The target is a SpoVT-AbrB domain-containing protein from Bacillaceae.

Target sequence: MSVVLNKFYDNKKGYFHIPVVWREEFQFEIGEKVGVDVKDGIIIIDKMNERRFTPIIGVKGRLTIPLEIRQELKSHTYQLIAIQETEQFILTPA

Starting minibinder sequence: MKLTKKEAEKIFEKVKKRLRKKLDKDPEGLYYIIKFGLYYDEEKDAYVGYIFYQRKDGDVRILKVTIDVKTGKVTLRDALKN

Backbone model:
């Protein structure tokens, strides 16, 4: 199942907070690394070991988007999607 | 002649409708389909949007839709695949 969440990332801020329910569902724990990548204007966030960047999940589930990705993005506002089958988050332009 | 954003939105909606009709013929059926944004890409001189869909078997696709401002030509690219 996949869910379009009422959660948004603002590329001018450079971070967002991963909702606790979905962090628990995918076992994305505070203090752990998570993989972050960009492809075709979409940010991909999961635990795959080949992702371009591996930022650490901060307090309250904060995830900072790497500056390199921020500079590639052409939209300002992104909507969060959770994909249960692959245990991924996607940020797509809103 | 250049496409306006409103004209591109109409084209984008038609692309979504055609895709929905194609997916409705699929034995696994369509769970849901939604489109996201249109933004202008200066480098490509095109409007870019995304169609997210999931079939009932759980298959998820995100298609990048590019609409050329000069010609109205539509290209589709699967954004989740290499």
């Amino acid at each position: 199942m996949s869910v379009v969440l009422n959660k948004f990332y603002d590329n001018k801020k450079g971070y967002f907070h991963i909702p606790v329910v979905w962090r628990e569902e995918f076992q994305f724990e505070i203090g752990e690394k998570v993989g972050v990548d960009v492809k075709d204007g979409i940010i991909i966030i999961d635990k795959m070991n080949e992702r371009r960047f591996t930022p650490i999940i901060g307090v309250k589930g904060r995830l900072t988007i790497p500056l390199e990705i921020r500079q590639e993005l052409k939209s300002h506002t992104y909507q969060l999607i959770a994909i249960q089958e692959t245990e991924q988050f996607i940020l797509t332009p809103a | 002649m250049k496409l306006t954003k409103k004209e591109a939105e109409k084209i984008f909606e038609k692309v979504k409708k055609r895709l929905r009709k194609k997916l409705d013929k699929d034995p696994e059926g369509l769970y849901y389909i939604i489109k996201f944004g249109l933004y202008y890409d200066e480098e490509k001189d095109a409007y870019v949007g995304y169609i997210f869909y999931q079939r009932k078997d759980g298959d998820v696709r995100i298609l990048k839709v590019t609409i050329d401002v000069k010609t109205g030509k539509v290209t589709l690219r699967d954004a989740l695949k290499n």

All structures and binding outcomes here are computed predictions; none has been measured.

## Mutant 1: Leu80Arg

Leu80, in a binder loop, grazes the target's Lys39 and Ile90. The prediction for Leu80Arg: probably a worse binder. No reliable bound arrangement emerges, so there are no new contacts to read, but a positive charge may sit poorly beside a lysine and a nonpolar side chain. The starting sequence remains the working design.

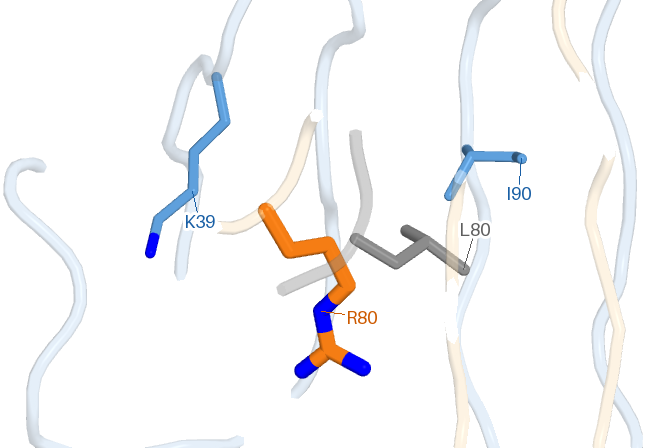
Leu80Arg beside target Lys39 and Ile90, with the old side chain gray, the new one orange and target residues blue. Dashes in these pictures mark polar contacts in a single prediction; the text goes by what most predictions agree on, which may be fewer bonds.

## Mutant 2: Phe36Met

Phe36, on the binder's first strand, lies against target Val4, Gln79, Ile81 and Thr92. Relative to the working design, Phe36Met makes a better predicted binder, and it is carried forward.

Methionine keeps these partners except Val4. Meanwhile binder Phe52 picks up target Val4, and binder Tyr50 reaches target Thr92. A slimmer, flexible side chain may let its neighbors settle closer to the target.

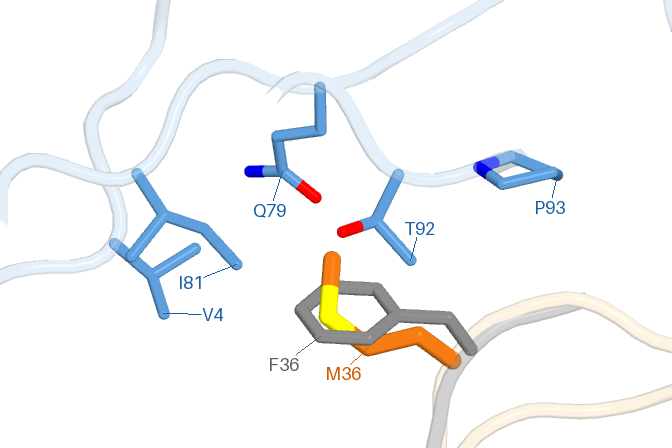
Phe36Met among target Val4, Gln79, Ile81, Thr92 and Pro93.

## Mutant 3: Tyr50His

Tyr50, on the binder's second strand, hydrogen-bonds to the backbone of target Asp40 and rests on target Ile42, Thr92 and Pro93. The predicted affinity of Tyr50His, set against the working design, comes out far behind. The complex becomes uncertain. Histidine is shorter and more polar, and probably cannot reach that backbone while covering the same surface.

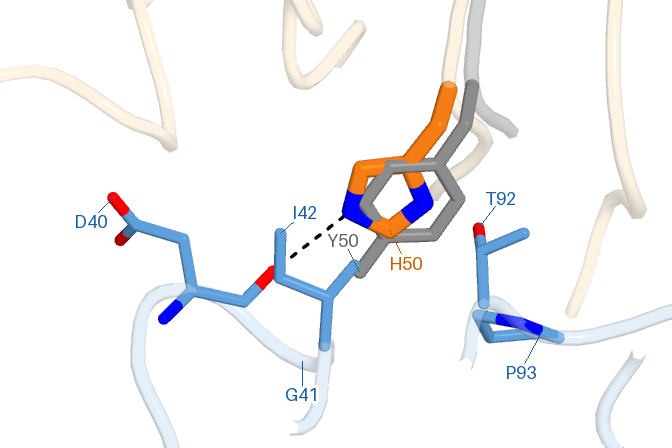
Tyr50His near target Asp40, Ile42, Thr92 and Pro93.

## Mutant 4: Lys64Glu

Lys64, on the binder's third strand, touches target Asp40. The takeaway for Lys64Glu: predicted binding deteriorates sharply. The binder has no dependable placement on the target. Although the lysine forms no modelled salt bridge, reversing its charge would put an acid next to an acid, so repulsion is a likely cause.

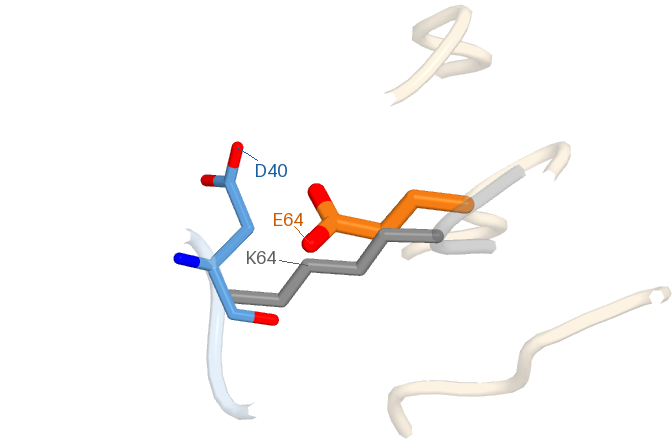
Lys64Glu overlaid on the earlier design's pose, beside target Asp40.

## Mutant 5: Met36Tyr

Binder Met36 contacts target Gln79, Ile81 and Thr92. Here Met36Tyr greatly lowers predicted binding, leaving no convincing complex. Since methionine also outperforms phenylalanine, this site may have limited room for a rigid ring, and tyrosine adds a hydroxyl that must be accommodated.

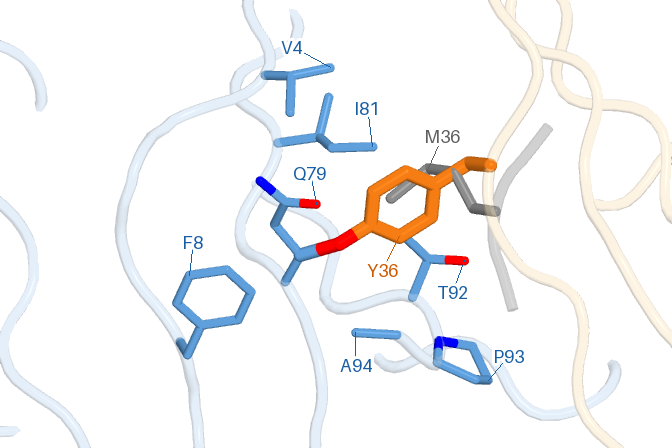
Met36Tyr with nearby target residues, including Val4, Gln79, Ile81 and Thr92.

## Mutant 6: Tyr50Gln

Binder Tyr50 spans the target's Asp40 backbone and its Ile42, Thr92 and Pro93. Tyr50Gln, applied to the working design, is predicted to yield a much looser binder, whose contacts cannot be assigned. Glutamine can form hydrogen bonds, as histidine can, so this position seems to need tyrosine's reach and broad ring.

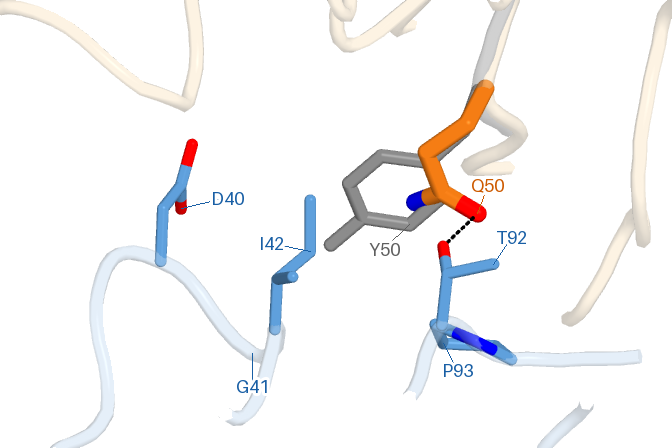
Tyr50Gln beside target Asp40, Ile42, Thr92 and Pro93.

## Mutant 7: Asp41Tyr

Asp41, on the binder's first strand, forms a salt bridge with target Lys74. The prediction for Asp41Tyr: probably a far worse binder. How the chains meet is now unclear. A bulky neutral ring cannot replace the charge pairing, which likely helps hold this part of the interface.

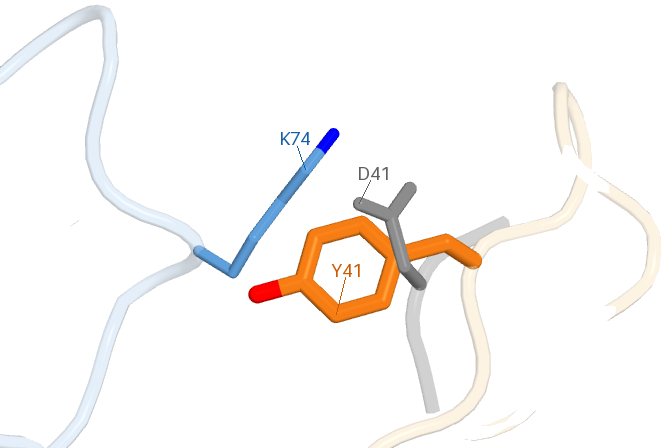
Asp41Tyr next to target Lys74.

## Mutant 8: Phe52Ile

Phe52, on the binder's second strand, covers target Ser2, Val4 and Ile81. Relative to the working design, Phe52Ile makes a much poorer predicted binder, with no well-defined docking. Isoleucine is still hydrophobic, so shape is the likelier problem: it branches right beside the backbone, which restricts where its bulk can go.

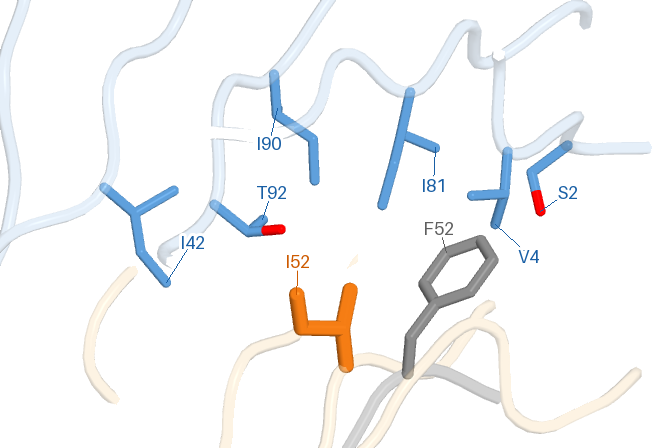
Phe52Ile with surrounding target residues, including Ser2, Val4 and Ile81.

## Mutant 9: Leu80Lys

In the working design, binder Leu80 leans on target Ile90. The computed affinity of Leu80Lys comes out far behind, and the bound geometry is unresolved. Together with the arginine result, this suggests that the loop's nonpolar contact tolerates positive charge badly.

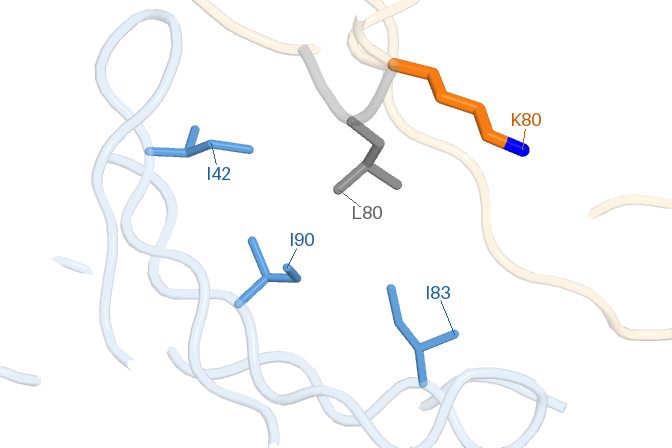
Leu80Lys overlaid on the earlier design's pose, near target Ile42, Ile83 and Ile90.

## Mutant 10: Gln54Asp

Gln54, on the binder's second strand, touches target Met1 and hydrogen-bonds to target Glu85 and to the backbone and side chain of target Ser2. The takeaway for Gln54Asp: predicted binding improves, and this becomes the working design.

Aspartate keeps the Ser2 bonds while giving up Met1 and Glu85. Binder Val60 now meets target Ser2, and binder Asp78 gains a backbone hydrogen bond to target Lys39. The shorter side chain may hold Ser2 in a way that improves the fit elsewhere.

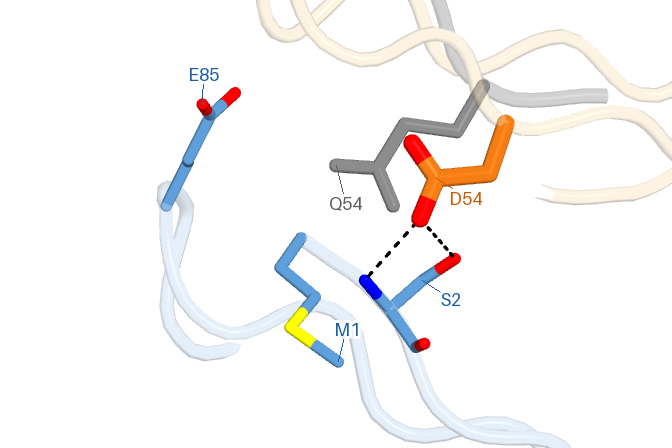
Gln54Asp with target Met1, Ser2 and Glu85.

## Mutant 11: Glu43Asp

Glu43, in a binder loop, makes a salt bridge to target Lys74. Here Glu43Asp keeps predicted binding about steady, and the working design retains glutamate. Aspartate forms the same bridge, so charge appears to matter more than length, perhaps because a loop can adjust.

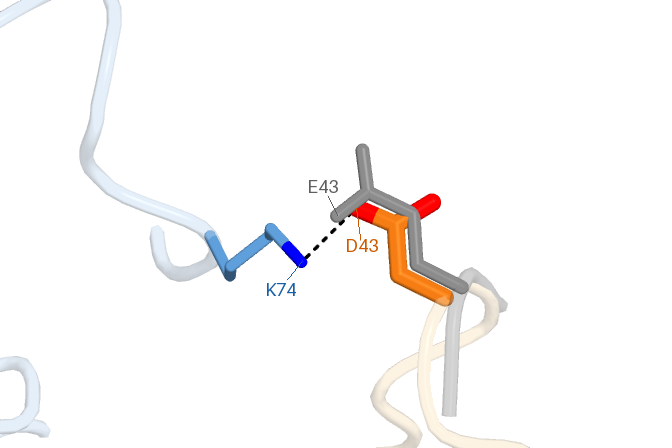
Glu43Asp beside target Lys74.

## Mutant 12: Leu38Met+Arg77Lys

Leu38, on the binder's first strand, has no persistent contact with the target. Arg77, on its fourth strand, forms a salt bridge with target Asp40 but also lies near the positive target Lys39. Applying Leu38Met+Arg77Lys yields a tighter predicted binder, and both mutations are carried forward.

Lys77 keeps the bridge without the close approach to Lys39, and binder Ile62 gains contact with target Ile42. Met38 still has no regular partner on the target. Reduced repulsion is plausible, but neither mutation is tested alone, so neither can take the credit.

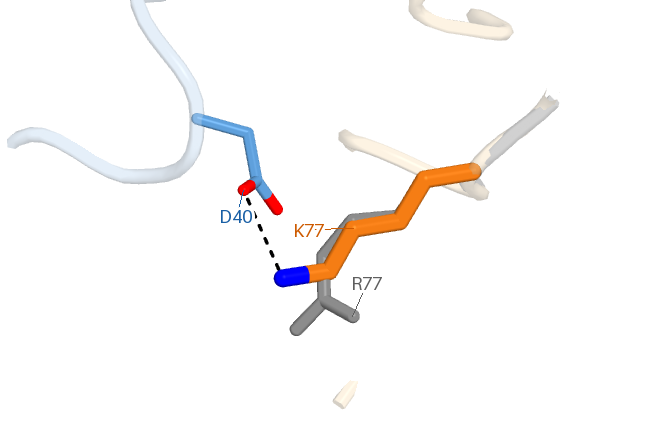
Arg77Lys next to target Asp40.

## Mutant 13: Tyr39Leu+Asp54Asn

Tyr39, on the binder's first strand, lies across target Lys74, Ser75 and Pro93, while binder Asp54 hydrogen-bonds to target Ser2. The prediction for Tyr39Leu+Asp54Asn: probably a far worse binder.

Leu39 reaches only Pro93, and Asn54 holds only the backbone of Ser2. Binder Tyr32 also loses its bond to that serine's side chain, and binder Ile62 and Asp78 release target Ile42 and Lys39, respectively. Both the missing ring and the missing charge could contribute.

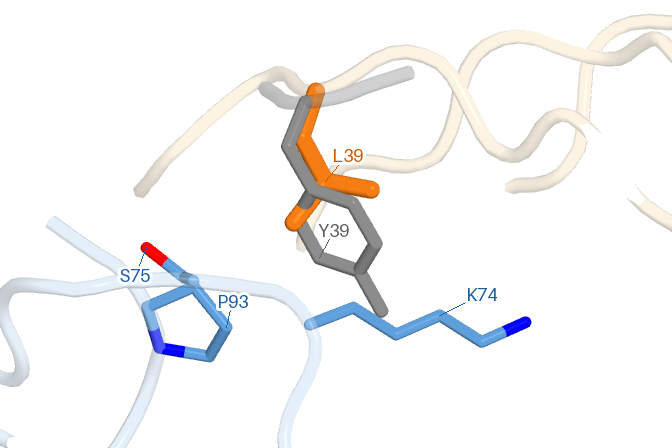
Tyr39Leu with target Lys74, Ser75 and Pro93.

## Mutant 14: Ile34Leu+Asp41Lys

On the binder's first strand, Ile34 only brushes target Val4, while Asp41 pairs with target Lys74. Relative to the working design, Ile34Leu+Asp41Lys makes a much poorer predicted binder, with no trustworthy model of the complex. Losing the salt bridge and facing lysine with lysine is the likelier cause, consistent with Asp41Tyr, although Ile34Leu cannot be excluded.

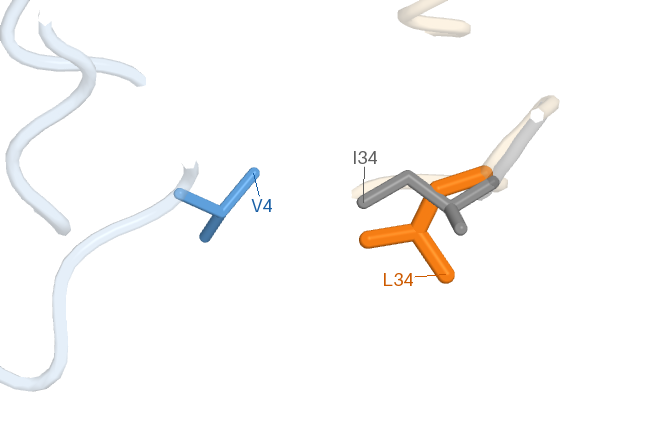
Ile34Leu overlaid on the earlier design's pose, beside target Val4.

## Mutant 15: Tyr32Thr+Met36Tyr

Tyr32, on the binder's first strand, hydrogen-bonds to the backbone and side chain of target Ser2. Binder Met36 sits against target Gln79, Ile81 and Thr92. The modelled affinity of Tyr32Thr+Met36Tyr, set against the working design, comes out far behind.

Thr32 makes no lasting contact, and Tyr36 misses Gln79. The backbone bond between binder Gly37 and target Pro93 disappears, as do the links from binder Tyr50 to target Thr92 and binder Asp78 to target Lys39. Met36Tyr is already costly alone, and threonine's short reach may add to the loss.

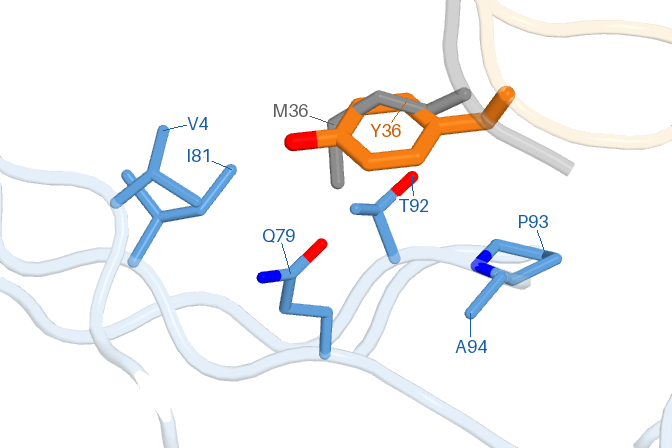
Met36Tyr amid target Val4, Gln79, Ile81, Thr92, Pro93 and Ala94.

## Mutant 16: Phe52Leu

Binder Phe52 contacts target Ser2, Val4 and Ile81. The takeaway for Phe52Leu: predicted binding improves, and leucine enters the working design.

Leu52 touches only Ile81, so the contacts do not explain the gain. Leucine branches one carbon farther from the backbone than isoleucine and may fit where its isomer cannot, though the two are tested in different working designs.

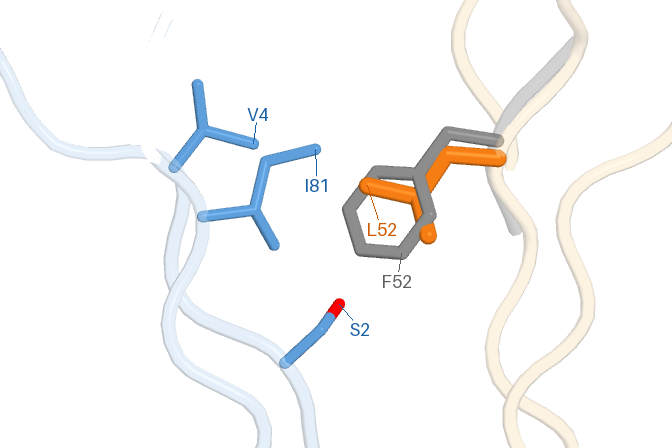
Phe52Leu near target Ser2, Val4 and Ile81.

## Mutant 17: Leu52Lys

Binder Leu52 rests against target Ile81. Here Leu52Lys lowers predicted binding.

Lysine touches target Val4 and Ile81 and hydrogen-bonds to target Ser2, while binder Gly58 gains a backbone bond with target Met1. However, binder Tyr32 loses its bonds to Ser2, and binder Tyr50 leaves target Thr92. Lysine may compete with Tyr32 while bringing charge into a largely nonpolar patch. New contacts must be weighed against those they displace.

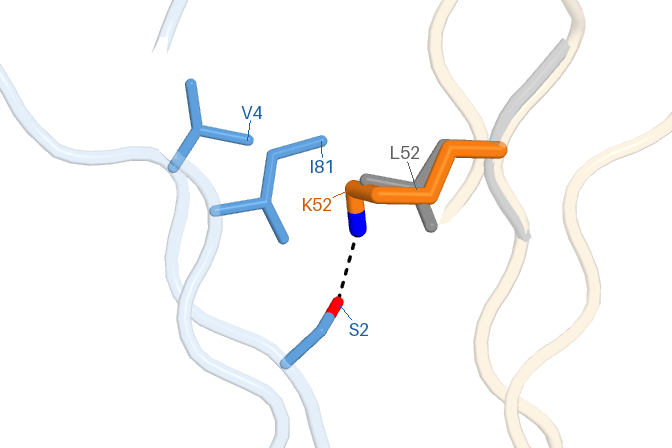
Leu52Lys with target Ser2, Val4 and Ile81.

## Mutant 18: Asp78Leu+Ala79Lys

Asp78, on the binder's fourth strand, and Ala79, in the following loop, hydrogen-bond through their backbones to target Lys39. Ala79 also touches target Ile42. Asp78Leu+Ala79Lys, applied to this binder, is expected to yield far looser binding.

The mutant finds no clear position on the target. Lysine may crowd Ile42 or repel Lys39, and removing aspartate makes the segment still more positive, but these effects cannot be separated.

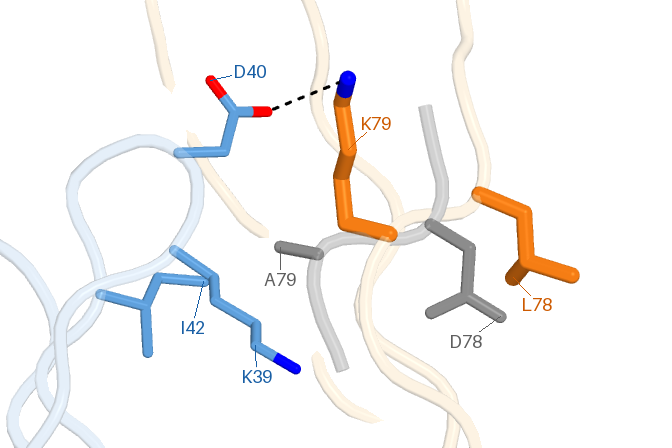
Asp78Leu+Ala79Lys beside target Lys39, Asp40 and Ile42.

## Mutant 19: Tyr32Lys

Binder Tyr32 hydrogen-bonds to both the backbone and side chain of target Ser2. The prediction for Tyr32Lys: probably a worse binder.

Lysine keeps only the backbone bond. Binder Ile34 and Gly58 gain contacts with target Val4 and Met1, but binder Tyr50, Lys64 and Asp78 lose theirs with target Thr92, Asp40 and Lys39, respectively. Tyrosine's hydroxyl can both donate and accept hydrogen bonds, which may suit Ser2 better than a group that only donates.

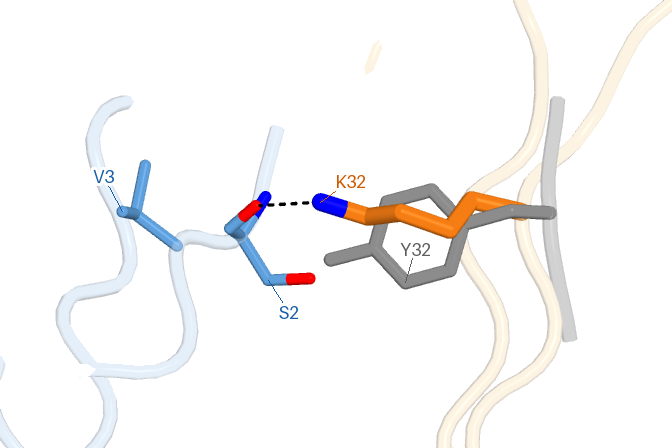
Tyr32Lys near target Ser2 and Val3.

## The final design

The best design overall carries Phe36Met+Leu38Met+Phe52Leu+Gln54Asp+Arg77Lys. It is predicted to bind far better than the starting minibinder, with a confidently modelled interface.

Final sequence: MKLTKKEAEKIFEKVKKRLRKKLDKDPEGLYYIIKMGMYYDEEKDAYVGYILYDRKDGDVRILKVTIDVKTGKVTLKDALKN

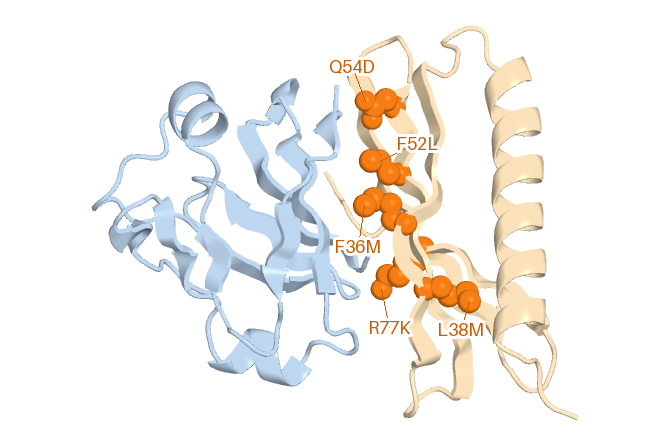
The whole final complex, with the target pale blue, the binder pale orange and side chains that differ from the start as orange spheres.

## What this target wants

The predictions favor carefully shaped nonpolar side chains against the target's strands: methionine at binder position 36 and leucine at 52, both meeting target Ile81. They also favor binder Tyr50, which combines packing with a bond to the target's backbone, and binder Leu80 against target Ile90. Binder Tyr39 and Ala79 appear worth keeping, although each is changed only alongside another residue.

Among polar contacts, the models prefer binder Tyr32 and Asp54 as partners for target Ser2, and binder Asp41 plus either acid at position 43 facing target Lys74. Lysines at binder positions 64 and 77 complement target Asp40.

On the binder, the predictions argue against rings at 36, shorter polar residues at 50, isoleucine or lysine at 52, lysine at 32 and positive charge at 80. They also strongly disfavor removing the acid at 41 or introducing one at 64.